# Tuning a minibinder against a molybdopterin-binding domain protein

The target is an oxidoreductase molybdopterin-binding domain-containing protein from Hyphomicrobiales.

Target sequence: MQPFTRQLVHVLATIIALMSQIPAASAQHDDPSTLMIEKAPGKVLMSYTVEELKRAFPIHERVTPTPWMSRDQKIEFRGPYLKDLLTKYLPYATSIEILAYNGFSSILKREEIDSYKPILAIERRCDDNDRKRGSCTADQDYRPLQLEDGGPMFLVWPLDELPPSYIPARNAIWVWFVVAVRANDE

Starting binder: MSELEKRIAELEAEREDILAQMADAADVTDSMSEEEKKQKDELYKVLMKKYPMVSLEIHELKKKLRQQ

Folding the sequences together gives this model.
Amino acid sequence: MQPFTRQLVHVLATIIALMSQIPAASAQHDDPSTLMIEKAPGKVLMSYTVEELKRAFPIHERVTPTPWMSRDQKIEFRGPYLKDLLTKYLPYATSIEILAYNGFSSILKREEIDSYKPILAIERRCDDNDRKRGSCTADQDYRPLQLEDGGPMFLVWPLDELPPSYIPARNAIWVWFVVAVRANDE
Amino acid sequence: MSELEKRIAELEAEREDILAQMADAADVTDSMSEEEKKQKDELYKVLMKKYPMVSLEIHELKKKLRQQ
């Protein structure tokens, strides 16, 4: 546990520092509501707003806790499979980098994406608190993910299907504020 | 150093402290009581939510600094 947790922390700090060295010559990742699909750094193949993503891909549900909530609590998330985006745009990539608006990034193996089929969540089911605070109307079933949910785009996994060795060692695969999906096979 | 740069430095220091606390909270052994394990787990979950939000604020301030 300790070595993986410390390694995750160092990787985060290093990647954030590297990204901050690239001046805003390209503001590609400055819109948290737009996803970039990239062949390599700076090589954009396609971009989607949240609404465009909903229209372009089948939407799936994941009913799961997240690593920072009680295992007896679950949220129903909705979004396309990450696998479907990769099949369309990055069919040969075996290592995938997910970039977040806040400067975080995470590296995934194609194998775990194909095996566990995480979704790029864009919505969640409304709960009682959402209705109390006016985030949902009485008749509304789902709402867009907000920043406090890790939205607008949040990479969500089926927690109970993940190997026990993933928790907490690979909690970094649960990426908030996703702004890019990038091939990392170099 | 500008006030913006000072605030960024403060937040970067806070983030490093959060990471250190997360590492400590993740260090759970079988010899710990169930209450101690629960307390560390609860702290870890709080810190996991806090870290990305501090990083978001740092990102927004650095963006503002670049635009000056």

All structures and binding effects here come from computation rather than measurement.

## Trial 1

What do M48N and R66A, both in the binder's second helix, do together?

They are predicted to weaken binding greatly. Met48 lies against target Trp68 and Asn171, while Arg66 has no lasting contact. The variant has no reliable pose, and neither change can be blamed alone.

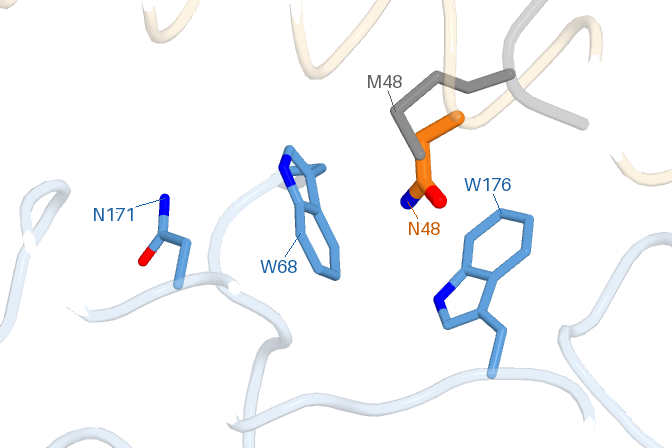
M48N near target Trp68, Asn171 and Trp176, with the old side chain gray, the new orange and target residues blue. Dashes in these pictures mark polar contacts in a single prediction; the text goes by what most predictions agree on, which may be fewer bonds.

## Trial 2

How does M48D fare by itself?

It is predicted to strengthen binding and becomes the current lead. The binder shifts, and Asp48 keeps methionine's packing on target Trp68 while adding hydrogen bonds to Trp68 and Asn171. A carboxylate probably suits their NH donors.

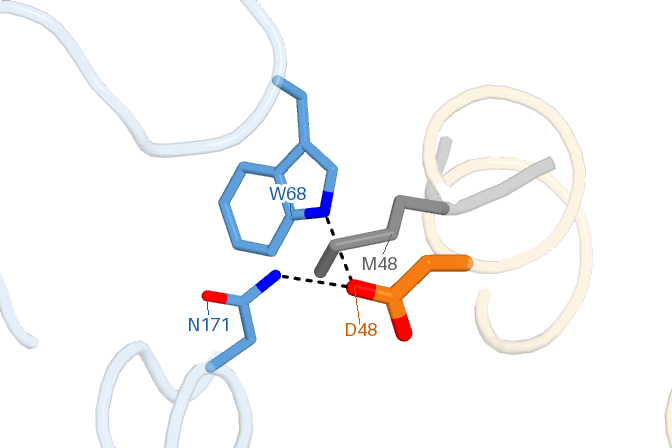
M48D beside target Trp68 and Asn171.

## Trial 3

Does D17S, in the first helix, matter?

It is predicted to be harmless but brings no gain, so it is not kept. Although the pose moves, neither side chain steadily touches the target.

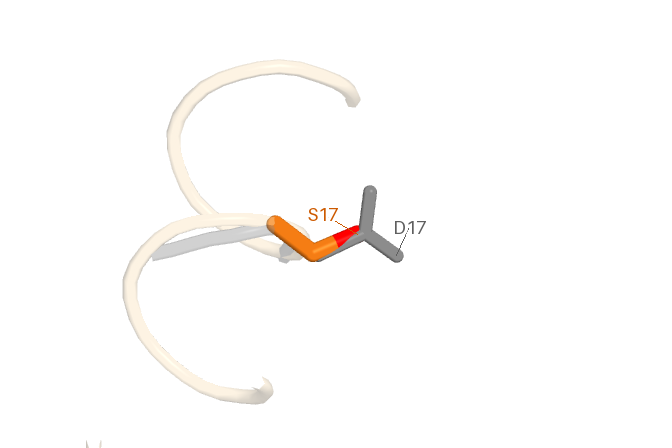
D17S, with no target residue close enough to show.

## Trial 4

What follows from K63L, late in the second helix?

The change is predicted to be very harmful. Lys63 hydrogen-bonds to target Tyr101 and the backbone of target Asp30. Leucine's side chain can do neither, which may be why no dependable pose emerges.

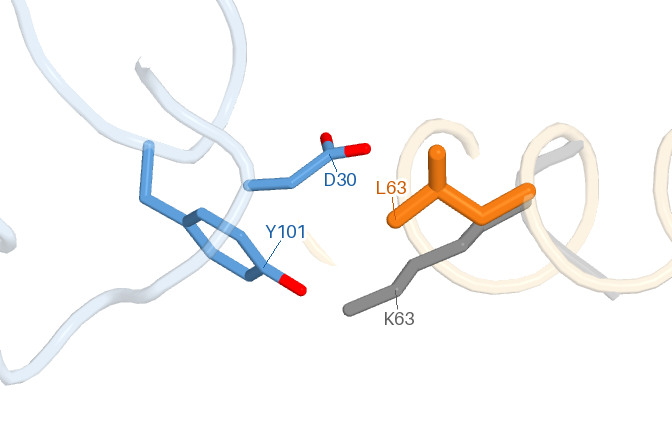
K63L with target Asp30 and Tyr101.

## Trial 5

How does L56F, midway along the interface, compare?

It is predicted to weaken binding. Leu56 nestles among target Tyr101, Asn102, Leu147 and Phe177. Phenylalanine loses Asn102 as the binder shifts, although binder Met53 now reaches target Glu148. The ring may be too bulky here.

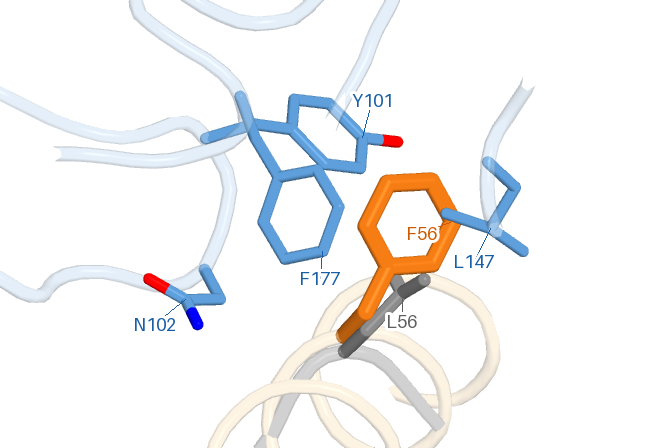
L56F among target Tyr101, Asn102, Leu147 and Phe177.

## Trial 6

What is the effect of K63Y?

Predicted binding weakens sharply, with no reliable pose. Tyrosine can form hydrogen bonds, yet it fares poorly, as leucine did. Target Asp30 and Tyr101 seem to favor lysine's flexible, charged side chain.

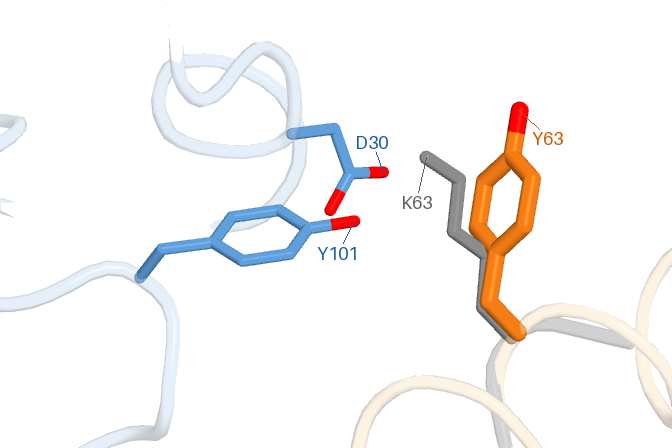
K63Y with target Asp30 and Tyr101.

## Trial 7

What happens with the neighboring changes P52S and M53Q?

The pair is predicted to be very harmful. Pro52 rests on target Trp176 and hydrogen-bonds through its backbone to target Asn102, while Met53 covers target Trp176 and Phe177. No convincing pose remains, perhaps because polar replacements match these aromatic rings poorly.

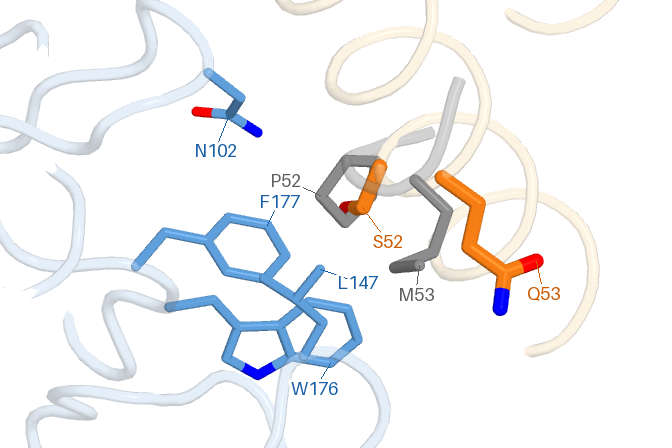
P52S and M53Q near target Asn102, Trp176 and Phe177.

## Trial 8

And K49H with M53F, a helical turn apart?

Together they are predicted to strengthen binding, and both enter the current lead. Like the lysine, His49 touches target Trp68 and Trp176. Phe53 retains target Trp176 and Phe177 and adds Glu148. Rings plausibly fit this aromatic surface well, though the credit cannot be divided.

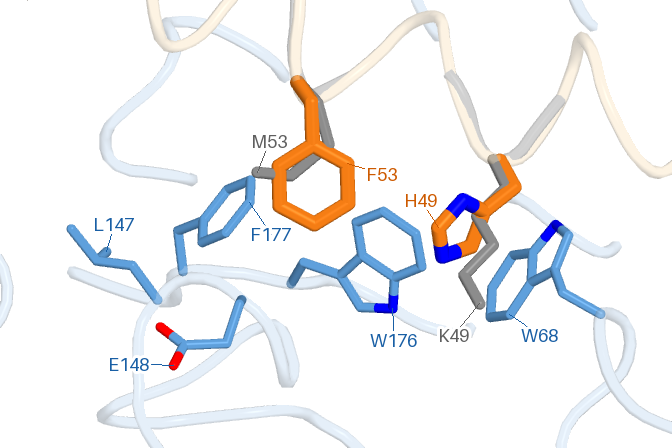
K49H and M53F near target Trp68, Glu148, Trp176 and Phe177.

## Trial 9

What comes of D27W, in the binder's loop, plus H59Y?

They are predicted to be harmful. Position 27 makes no steady contact either way. His59 hydrogen-bonds to the backbone of target Tyr101 and packs against Tyr101 and Asn102. In a shifted pose, Tyr59 bonds to target Asp30 and keeps only the Tyr101 packing, apparently a poor trade.

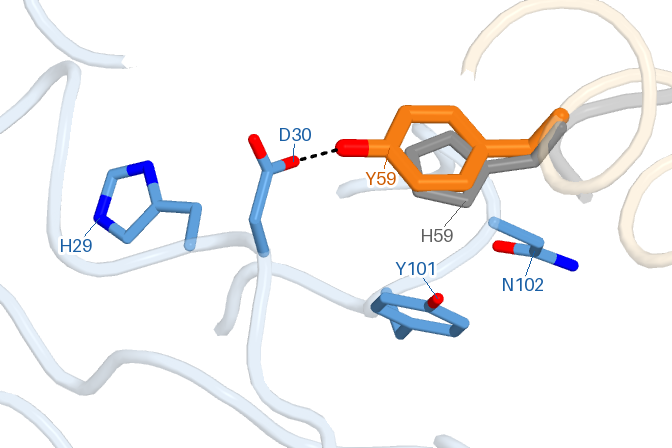
H59Y near target Asp30, Tyr101 and Asn102.

## Trial 10

How do F53N and K63P affect the current lead?

They are predicted to weaken binding severely, leaving no trustworthy pose. Asparagine removes the ring that meets target Glu148, Trp176 and Phe177. Proline removes the amine that bonds to target Asp30 and Tyr101, and may distort the helix. Either could be responsible.

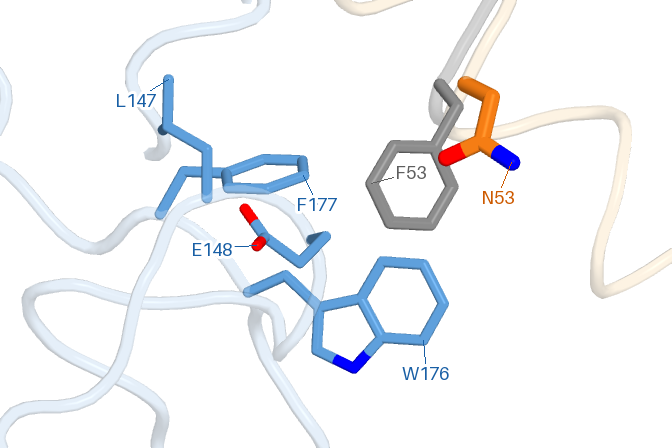
F53N near target Glu148, Trp176 and Phe177.

## Trial 11

What about V28A in the loop, together with E60D?

This pair is predicted to be harmful. Position 28 stays clear of the target, and Asp60, like Glu60, packs against and hydrogen-bonds to target Tyr101. The pose shifts, but the contacts do not explain the loss.

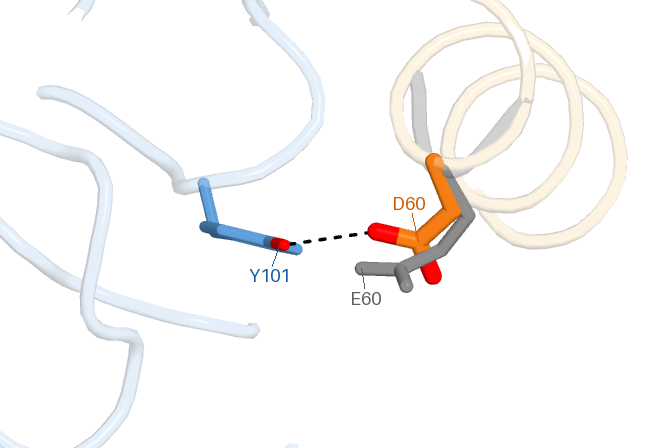
E60D beside target Tyr101.

## Trial 12

What do L19I and F53L bring?

A large weakening of binding is predicted. Position 19, in the first helix, has no steady contact before or after. The binder shifts, and Leu53 keeps target Trp176 but loses Glu148 and Phe177. Leucine may lack the reach of methionine or phenylalanine.

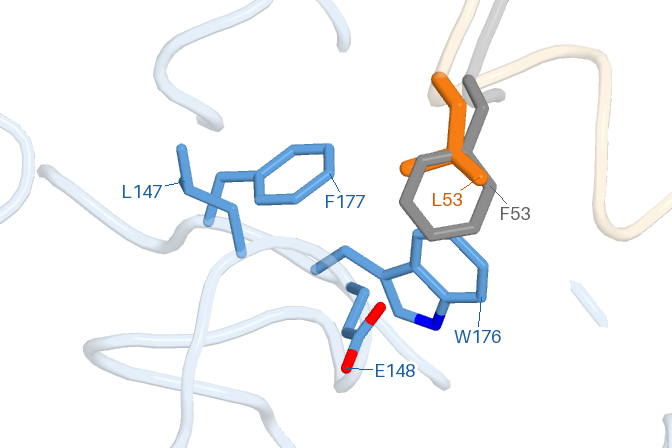
F53L near target Glu148, Trp176 and Phe177.

## Trial 13

How does the binder respond to V28F and F53Y?

Predicted binding is about the same, so the current lead stands. Position 28 remains out of contact. In a shifted pose, Tyr53 preserves phenylalanine's packing, also touches target Leu147, and hydrogen-bonds to the target backbone at Leu147, Glu148 and Gly150. The cost of taking these polar groups out of water may offset the new bonds.

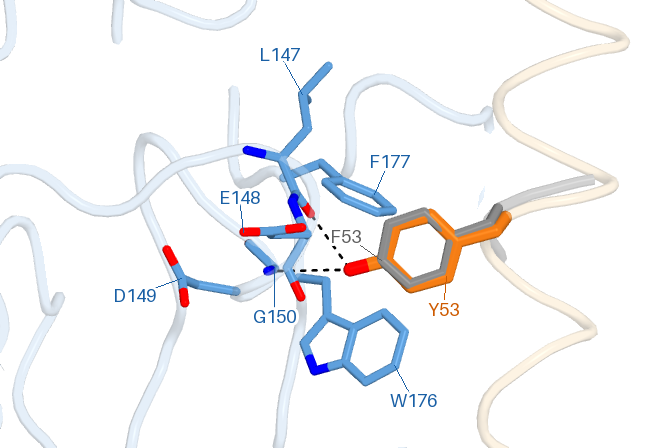
F53Y near target Leu147, Glu148, Gly150, Trp176 and Phe177.

## Trial 14

Do the loop changes D27S and T29R make a difference?

They are predicted to be harmless, without any benefit, and are not carried forward. Neither position holds a contact with the target before or after.

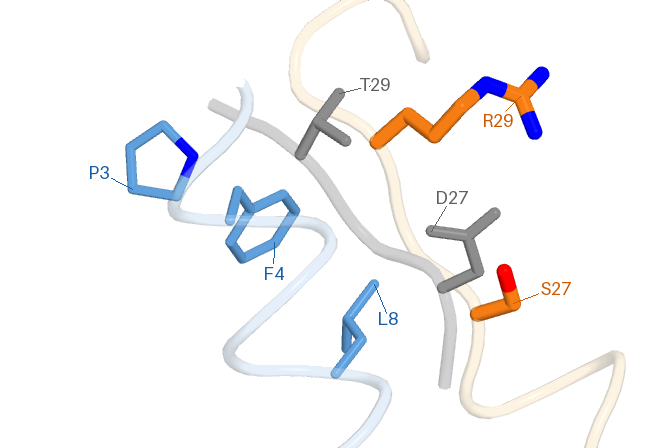
D27S and T29R, with target Pro3, Phe4 and Leu8.

## Trial 15

What results from Y51H with P52Y?

The combination is predicted to be very harmful. Tyr51 has no regular target partner, whereas Pro52 meets target Asn102 and Trp176. No reliable pose is found. Both variants lacking this proline fare badly, suggesting that its compact ring matters, though each carries a second change.

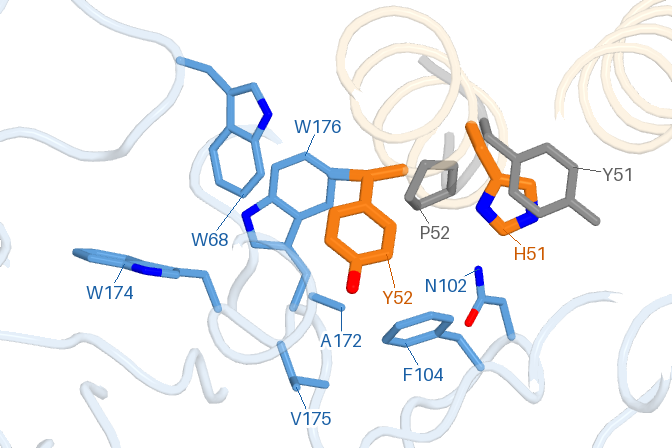
Y51H and P52Y near target Trp68, Asn102 and Trp176.

## Trial 16

What do A26W, ending the first helix, and Y51K do?

They are predicted to be helpful, and both join the current lead. Where alanine made no steady contact, Trp26 reaches target Pro168 and Ala169. Position 51 stays out of contact. Target Asp30 loses its packing with binder Lys63 and a salt bridge with binder Arg66. The added nonpolar contact may outweigh these losses, though Y51K could contribute.

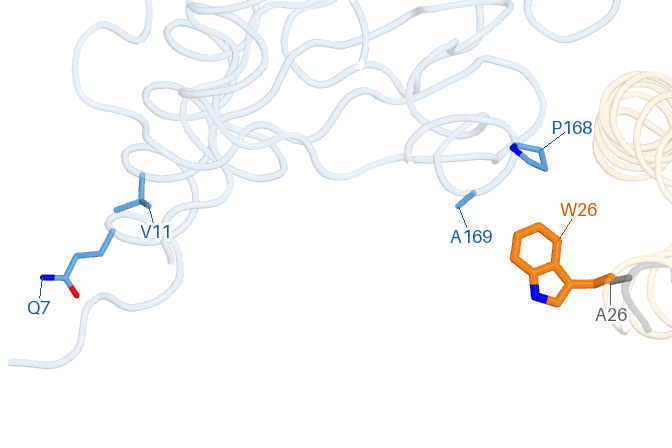
A26W near target Pro168 and Ala169.

## What the target wants

The best design overall comes from trial 16. It carries A26W, M48D, K49H, Y51K and M53F, and is predicted to bind far better than the starting binder.

Final binder: MSELEKRIAELEAEREDILAQMADAWDVTDSMSEEEKKQKDELYKVLDHKKPFVSLEIHELKKKLRQQ

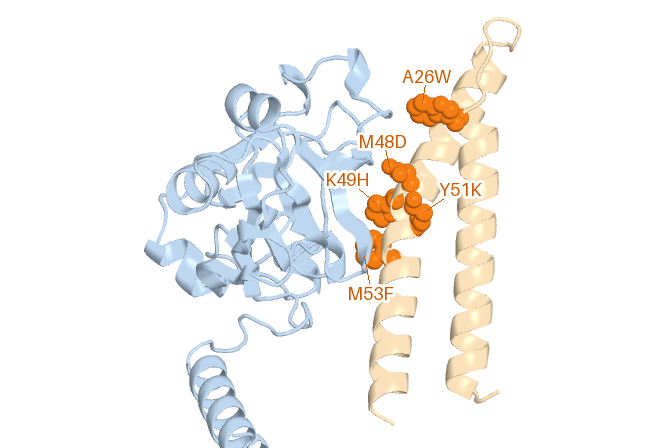
The final complex, with the target pale blue, the binder pale orange and side chains that differ from the start as orange spheres.

The binder's second helix carries most of the interface. At its center, the predictions favor aspartate at 48 to accept hydrogen bonds from target Trp68 and Asn171, histidine at 49 and proline at 52 against target Trp176, and phenylalanine or tyrosine at 53 over target Trp176 and Phe177.

Around target Tyr101, they favor leucine at 56 and the hydrogen-bonding trio His59, Glu60 and Lys63. Tryptophan at 26 extends the interface, joining binder Tyr44 on target Pro168. Binder Lys45 and Ser55 touch target Trp68 and Asn102, respectively, but were never varied.

The predictions argue against replacing Lys63 or enlarging Leu56. With less certainty, since those changes came in pairs, they also discourage replacing Pro52, His59 or Glu60, and placing leucine, asparagine or glutamine at 53.